Client: What is the target, and where does the binder sit?

Consultant: It is a bacterial dTDP-3-amino-3,6-dideoxy-alpha-D-galactopyranose 3-N-acetyltransferase, possibly a single domain of it. The site lies mainly along its N-terminal strand and loops, which pair with strands 3 and 4 of a 71-residue minibinder. All structures and outcomes here are computed, not measured.

Client: The target sequence is: MENFTTIGKKCKLETGSYITAYSVVEDYCFIAPNVTTTNDNYLGRTKERFKHFKGVTVRRGGRIGGGAVILPGLEIGRDAVVAAGAVVTKNVPPRQIWAGVPANYFRDTPEAQLLENQGWD

The starting binder, our first parent sequence, is: DPPPPTVTKYEDVTITLKDGTWTIESDDPDLIIEVLEASDDYLKIKIYDEEDGDSTYLTIENGNVIAADPQ

Predicted complex (target, then binder):
């Protein structure tokens, strides 16, 4: 089984963050400091855990606030935002801001913040 | 004719930079690789060997290994 992670162009992953193996971070993502992603639902127990490691998928333009935790195998949708300090236990739909512990819908991503509205070439 | 990717090998880990995109991979299932920092020209990863418990922190800038820090 191959360990493999991809970080797309124009991403910024800030210091103190941990992006686990088997993760995909698409283009134009921002991951603030001290964000933790995990890939082991078994927390170090059983050898079966090696067959079930799952990374995080952050779709194009996804943004993750400082100190957030993302549980294994979850997807952060296109232009979605995870608020600082959130614990994400479910996929975050595109163009939504999720916050809290456990994270839940907070509001839609403001239109001015959408990647398409940044004027980046 | 895009430029060829920049490929860095460190032990069983292969790191490829192509058009701002990083790909980090290993054929060794005992290596756990975490990305700690990244931008288009800078990458910092932790290579943890689960078999012996050792970690190495690897820093790459502009396609060059600029630090390799075993722990």
């Amino acid at each position: 089984m191959e360990n493999f992670t991809t970080i797309g162009k124009k991403c910024k992953l800030e210091t103190g963050s941990y992006i686990t193996a088997y993760s995909v971070v698409e283009d134009y993502c921002f991951i603030a400091p001290n964000v933790t992603t995990t890939n082991d639902n078994y927390l170090g127990r059983t050898k079966e855990r090696f067959k079930h490691f799952k990374g995080v998928t952050v779709r194009r333009g996804g943004r993750i606030g400082g100190g957030a935790v993302i549980l294994p195998g979850l997807e952060i949708g296109r232009d979605a935002v995870v608020a600082a300090g959130a614990v994400v236990t479910k996929n975050v739909p595109p163009r939504q801001i999720w916050a809290g512990v456990p994270a839940n819908y907070f509001r839609d991503t403001p239109e001015a913040q959408l990647l398409e509205n940044q004027g980046w070439d | 004719d895009p430029p060829p990717p920049t490929v860095t090998k460190y032990e069983d880990v292969t790191i490829t930079l192509k058009d701002g995109t990083w790909t980090i991979e290993s054929d060794d299932p005992d290596l756990i690789i975490e990305v700690l920092e990244a931008s288009d020209d800078y990458l910092k990863i932790k290579i943890y060997d689960e078999e012996d418990g050792d970690s190495t922190y690897l820093t790459i800038e502009n396609g060059n290994v600029i630090a390799a820090d075993p722990q």

The first trial changes binder Gly20 to Thr and Glu50 to Met. The glycine grazes target residues 7 to 9, and the glutamate rests against target Phe50. What happens?

Consultant: The modelled interface deteriorates. Met50 finds no steady partner and binder Val35 loses target Ile7; either loss may contribute.

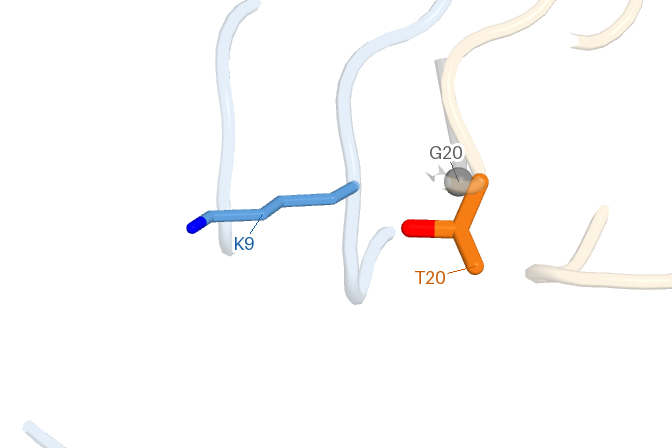
Gly20 to Thr near target Lys9, with the old side chain gray, the new orange and the target blue. In every panel, a dashed line is a polar contact in that particular model; the text follows the consensus of the predictions, so the two can differ.

Client: What about Ile24 to Arg, Glu25 to Lys, Pro29 to Lys and Glu34 to Asn? Ile24 pairs backbones with target Thr5, Glu25 lies against target Phe4, Pro29 is free, and Glu34 skims target residues 18 to 20.

Consultant: The modelled interface deteriorates sharply, and the binder has no reliable placement. Three new positive charges may be too disruptive, but none is tested alone.

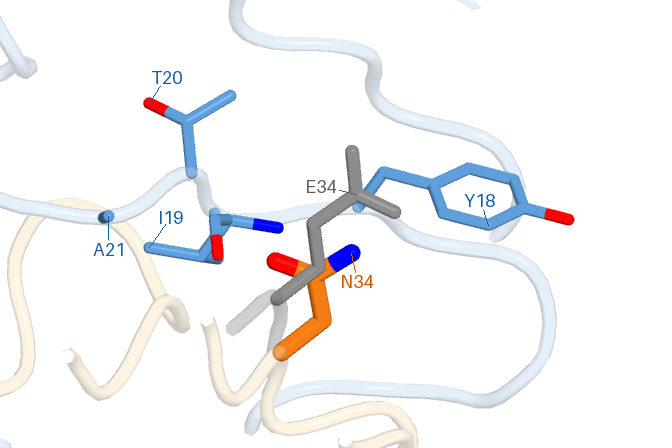
Glu34 to Asn, overlaid on the parent pose near target Tyr18 to Ala21.

Client: Next come Ser26 to Asn, Leu31 to Gln, Leu36 to Asn and Glu37 to Trp. On the target, the first two hydrogen-bond to Asn3, Leu36 touches Tyr18, and Glu37 bonds to Thr15.

Consultant: Here the modelled interface deteriorates. Asn36 gains a bond to the target's Ser17 backbone, but Gln31 and Trp37 lose their predecessors' bonds, which probably costs more.

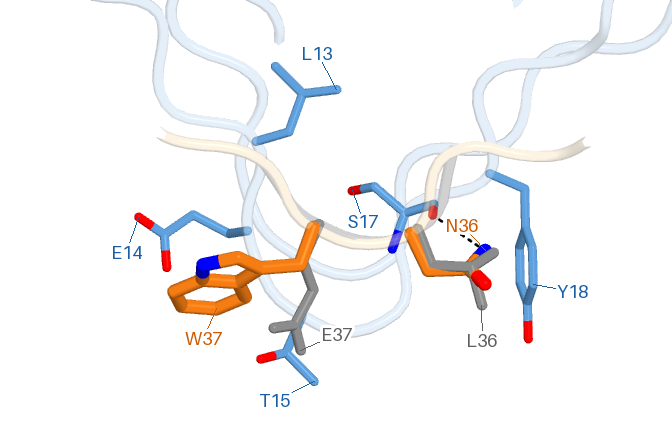
Leu36 to Asn and Glu37 to Trp beside target Glu14, Thr15, Ser17 and Tyr18.

Client: And Ile24 to Pro, Glu37 to Pro and Glu50 to Gln? Their target partners are Thr5, Thr15 and Phe50, respectively.

Consultant: The modelled interface deteriorates severely, leaving no dependable pose. Proline lacks a backbone amide hydrogen, so one in each binding strand plausibly disrupts pairing.

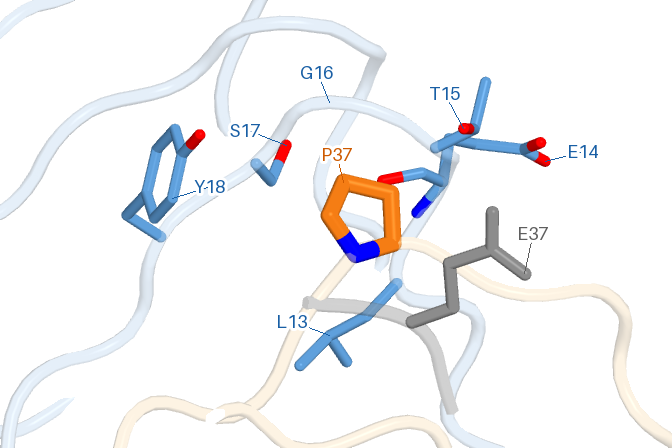
Glu37 to Pro, overlaid on the parent pose near target Leu13 to Tyr18.

Client: How about Thr21 to Leu, Thr23 to Gln, Glu34 to Arg and Asp40 to Lys? The threonines touch target Gly8 and Phe4, Glu34 makes only glancing contact, and Asp40 forms a salt bridge with target Lys10.

Consultant: The modelled interface deteriorates greatly, and docking becomes uncertain. Turning that salt bridge into a repulsion is one likely cause.

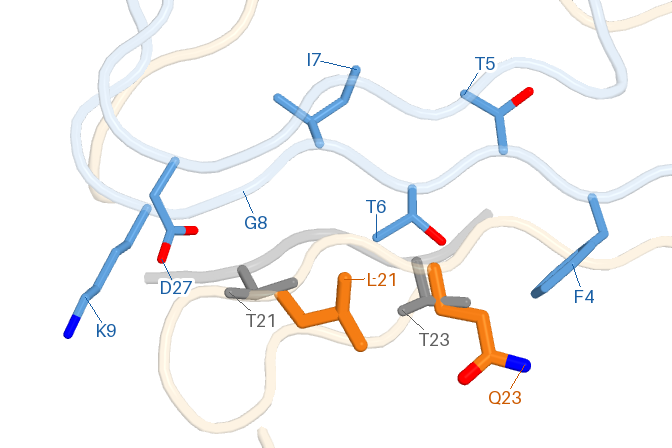
Thr21 to Leu and Thr23 to Gln, overlaid on the parent pose near target Phe4 to Lys9.

Client: Take Glu25 to Lys with Ile33 to Pro. Glu25 touches target Phe4 close to target Glu2, while Ile33 pairs backbones with target Ala21.

Consultant: The modelled interface improves, and both substitutions enter the parent sequence. Lys25 keeps the Phe4 contact without placing two acids together. That relief may outweigh the losses: Pro33 only brushes the target, and binder Leu31 and Ile32 release target Asn3 and Phe53.

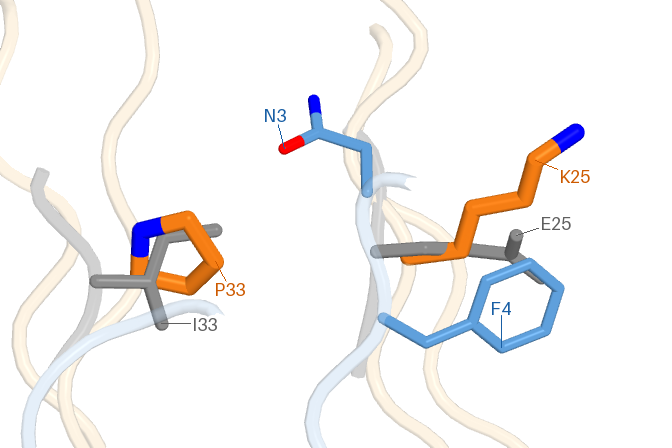
Glu25 to Lys and Ile33 to Pro, with target Asn3 and Phe4.

Client: What if Pro33 to Ile reverses that change at a lightly touching position, while Asp40 to Tyr replaces the partner of target Lys10?

Consultant: The modelled interface deteriorates markedly. Ile33 regains its bond to target Ala21, but Tyr40 holds nothing, suggesting that the aspartate's salt bridge and hydrogen bond matter more.

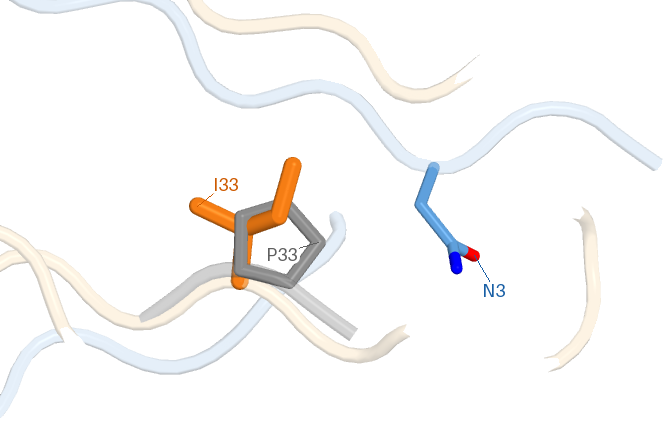
Pro33 to Ile, with target Asn3.

Client: Consider Glu37 to Ala, Ala38 to Lys, Asp40 to Pro and Lys46 to Tyr. They currently hydrogen-bond to target Thr15, Leu13, Lys10 and Tyr18, in that order.

Consultant: The modelled interface deteriorates badly, with no trustworthy pose. Removing three bonding side chains at once probably leaves too little anchoring.

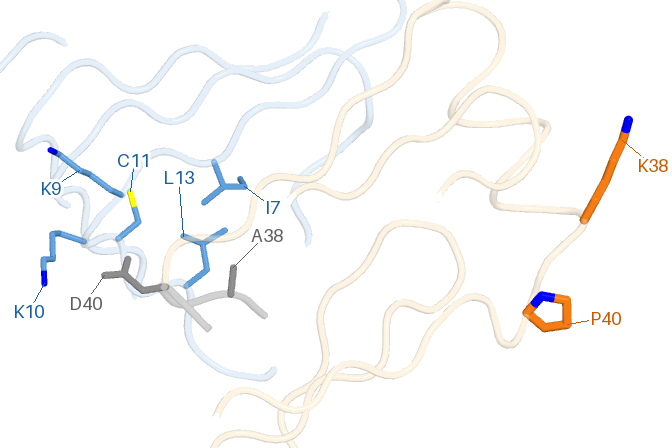
Ala38 to Lys and Asp40 to Pro, overlaid on the parent pose near target Ile7, Lys10 and Leu13.

Client: And Glu37 to Val with Ser39 to Met? Glu37 bonds to target Thr15, and Ser39 just reaches target Cys11 and Lys12.

Consultant: Again the modelled interface deteriorates steeply, and no clear pose emerges. This stretch may need polar side chains, though the two effects cannot be separated.

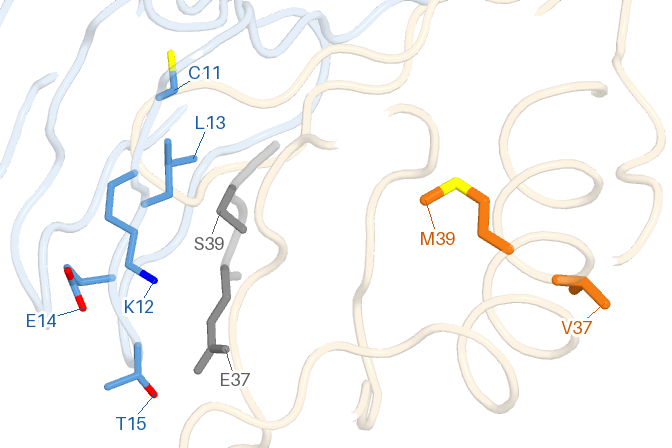
Glu37 to Val and Ser39 to Met, overlaid on the parent pose near target Cys11 to Thr15.

Client: Another trial combines Pro29 to Glu, Glu34 to Asn, Lys46 to Glu and Asp69 to Glu. Glu34 and Lys46 both bond to target Tyr18 in this parent; the others have no lasting contact.

Consultant: The modelled interface improves, so all four carry forward. Asn34 and Glu46 both hold Tyr18, and Asn34 also meets target Thr20 and bonds to the target's Ala21 backbone. Its short amide, able to donate and accept hydrogen bonds, may suit this spot, although credit could be shared.

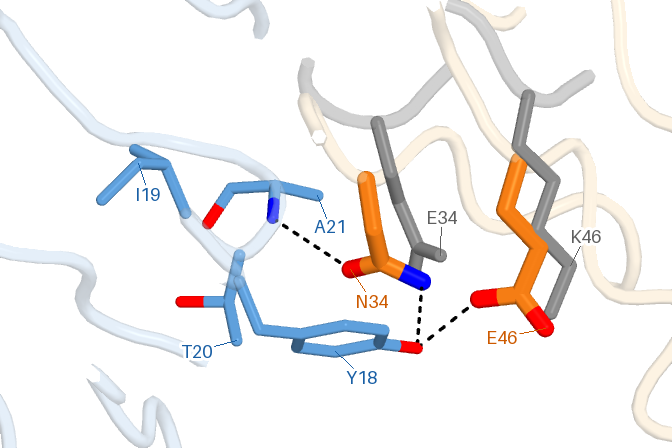
Glu34 to Asn and Lys46 to Glu beside target Tyr18 to Ala21.

Client: Now Glu29 to Pro, Asn34 to Asp, Ala38 to Leu and Glu50 to Pro? Glu29 is free, Asn34 has those contacts, Ala38 pairs with target Leu13, and Glu50 now forms a salt bridge with target Arg49.

Consultant: The modelled interface deteriorates sharply. Leu38 adds contact with target Ile7 and Cys11, but binder Trp22 loses Ile7. The salt bridge disappears, as do bonds from binder positions 33, 34 and 37, so the damage is probably cumulative.

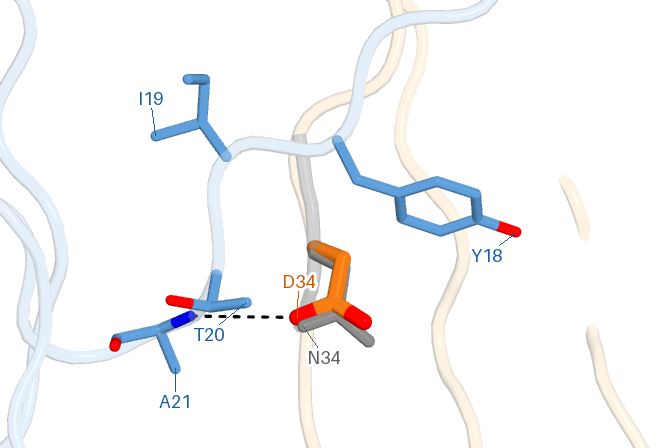
Asn34 to Asp beside target Tyr18 to Ala21.

Client: What of Gly20 to Lys, Thr23 to Ser and Glu46 to Lys? Gly20 lies loosely by target Gly8, Thr23 touches target Phe4, and Glu46 holds target Tyr18.

Consultant: The modelled interface deteriorates heavily. The binder adopts another pose, with none of these positions engaged. Lys46 works in earlier parents, so the contacts offer no single explanation.

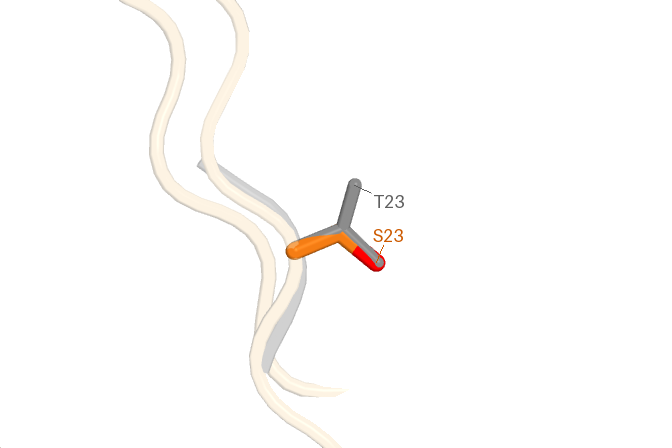
Thr23 to Ser, with the old binder overlaid on the new pose and no target residue close enough to draw.

Client: Then Lys25 to Phe, Pro33 to Val and Glu46 to Asp? On the target, Lys25 touches Phe4, Pro33 now has a backbone bond with Ala21, and Glu46 contacts Tyr18.

Consultant: The modelled interface is essentially unchanged, and the parent sequence stays. Phe25 adds target Met1 and Val33 keeps the backbone bond, while Asp46 bonds to Tyr18 without packing against it. Small gains and losses may cancel.

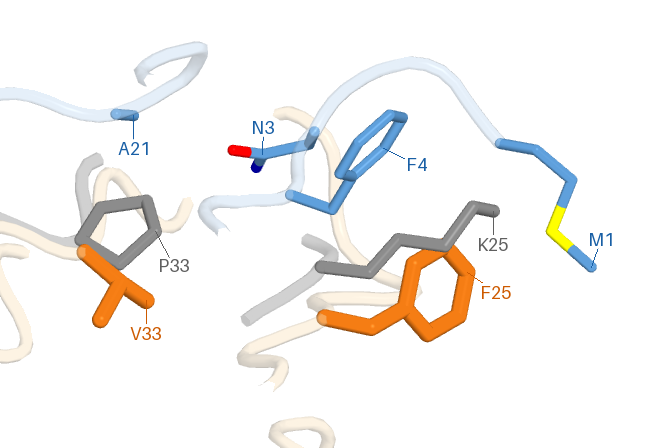
Lys25 to Phe and Pro33 to Val, with target Met1, Phe4 and Ala21.

Client: How do Lys25 to Leu, Ile32 to Leu and Ala68 to Val fare? Lys25 leans on target Phe4, Ile32 hardly reaches target Ala21, and Ala68 has no partner.

Consultant: With these, the modelled interface improves, and all three join the parent sequence. Leu25 keeps Phe4, Leu32 settles against target Ala21 and Tyr22, and Val68 stays free. Binder Thr21 and Val35 also gain target Lys9 and Ile7, respectively. Leucine branches farther from the backbone than isoleucine, which may give position 32 a better hydrophobic fit.

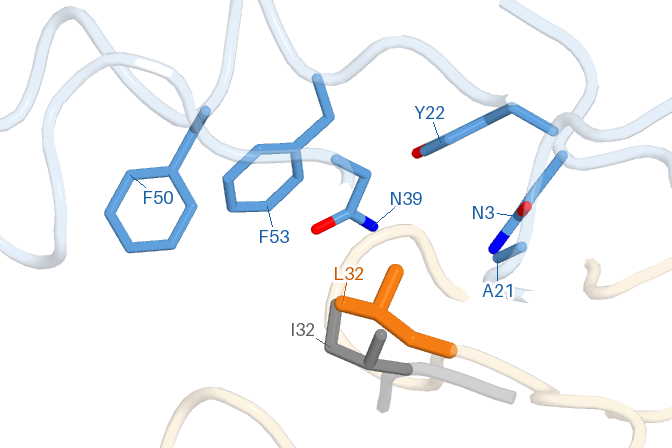
Ile32 to Leu near target Ala21, Tyr22, Phe50 and Phe53.

Client: What about Leu32 to Phe, Asn34 to Gln and Ala38 to Leu? Leu32 has that packing, Asn34 bonds to target Tyr18 and Ala21, and Ala38 pairs with target Leu13.

Consultant: The modelled interface deteriorates. Phe32 reaches target Phe53, but Gln34 loses the Tyr18 bond. As in the earlier Leu38 variant, binder Trp22 loses target Ile7, hinting that the larger residue competes for space.

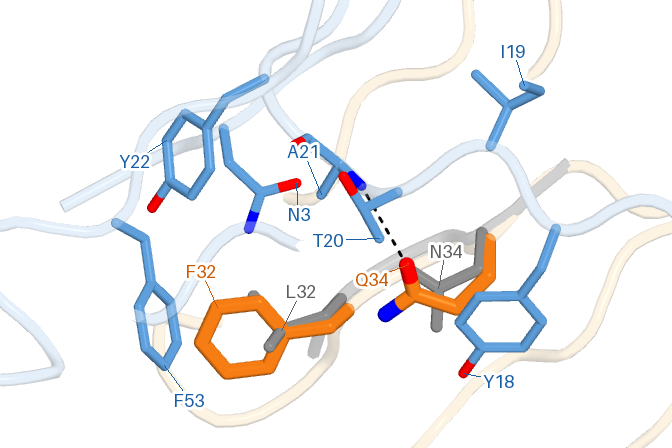
Asn34 to Gln and Leu32 to Phe near target Tyr18, Tyr22 and Phe53.

Client: And just Glu29 to Pro with Asn34 to Asp? Glu29 remains free, while Asn34 contacts target Tyr18, Thr20 and Ala21.

Consultant: For this pair, the modelled interface deteriorates. Asp34 keeps those contacts, and only binder Glu46's packing against Tyr18 goes, so contacts explain little. A second acid near Glu46 may be unfavorable.

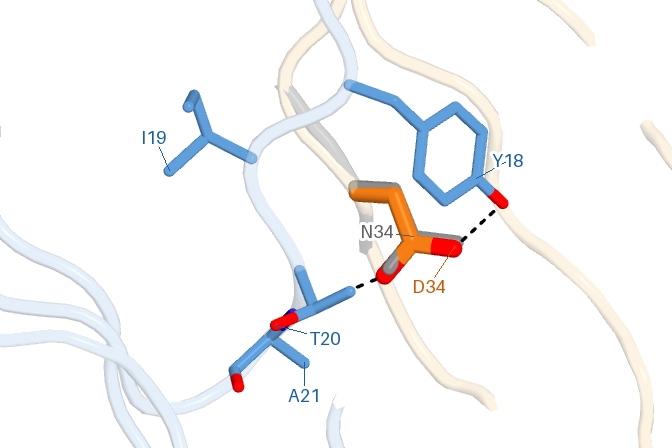
Asn34 to Asp, with target Tyr18, Thr20 and Ala21.

Client: Suppose we take Leu36 to Pro and Ala38 to Lys, which currently meet target Tyr18 and Leu13.

Consultant: The modelled interface deteriorates drastically. The binder sits differently, and neither position holds the target. Proline may distort strand 4, and lysine may be too long for alanine's place.

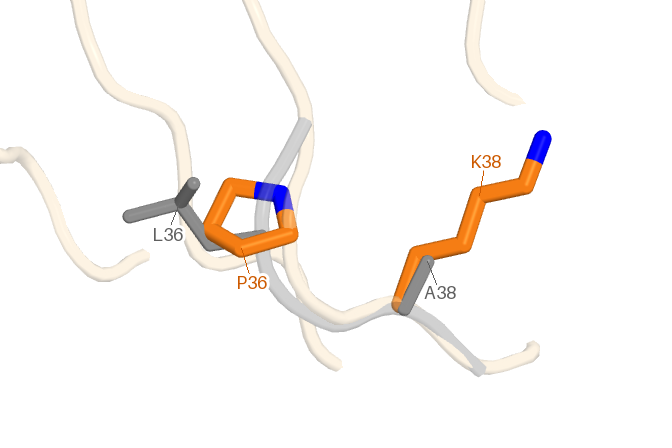
Leu36 to Pro and Ala38 to Lys, with the old binder overlaid on the new pose and no target residue close enough to draw.

Client: And Asp40 to Trp, Glu46 to Leu and Glu50 to Trp? On the target, Asp40 holds Lys10, Glu46 holds Tyr18, and Glu50 lies against Phe50 and Phe53.

Consultant: The modelled interface deteriorates. Trp40 has no stable contact, Leu46 touches Tyr18 without a hydrogen bond, and Trp50 keeps only Phe50. Hydrophobic bulk seems a poor replacement for these acids.

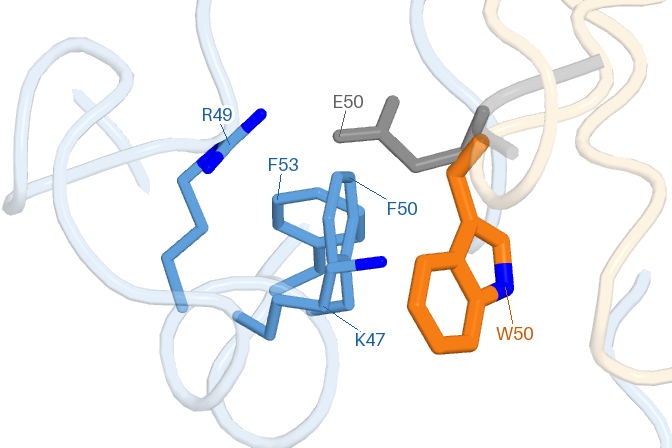
Glu50 to Trp near target Arg49, Phe50 and Phe53.

Client: Which design comes out best?

Consultant: The parent sequence that gains Leu25, Leu32 and Val68, on top of Glu29, Pro33, Asn34, Glu46 and Glu69. Its interface is confidently predicted and far better than the starting one: DPPPPTVTKYEDVTITLKDGTWTILSDDEDLLPNVLEASDDYLKIEIYDEEDGDSTYLTIENGNVIAVEPQ

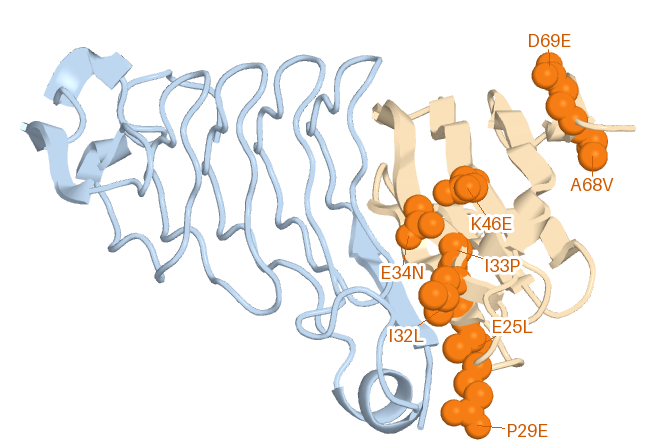
The final complex, with the target pale blue, the binder pale orange and changed side chains as orange spheres.

Client: So what does this target want from a binder?

Consultant: The predictions favor two strands that pair with its backbone: binder Trp22, Ile24 and Ser26 with target Ile7, Thr5 and Asn3, and binder Val35 and Ala38 with target Ile19 and Leu13. Around these, they favor aspartate at 40 for target Lys10, and asparagine at 34, leucine at 36 and glutamate at 46 around target Tyr18. Leucine suits position 32 against target Ala21 and Tyr22, while 25 seems to want a non-acidic side chain against target Phe4.

They disfavor bulk at binder position 38, losing the acids at 37 and 40, and proline at 24, 36 or 37, though proline fits at 33. Because every trial combines substitutions, each of these preferences remains an inference.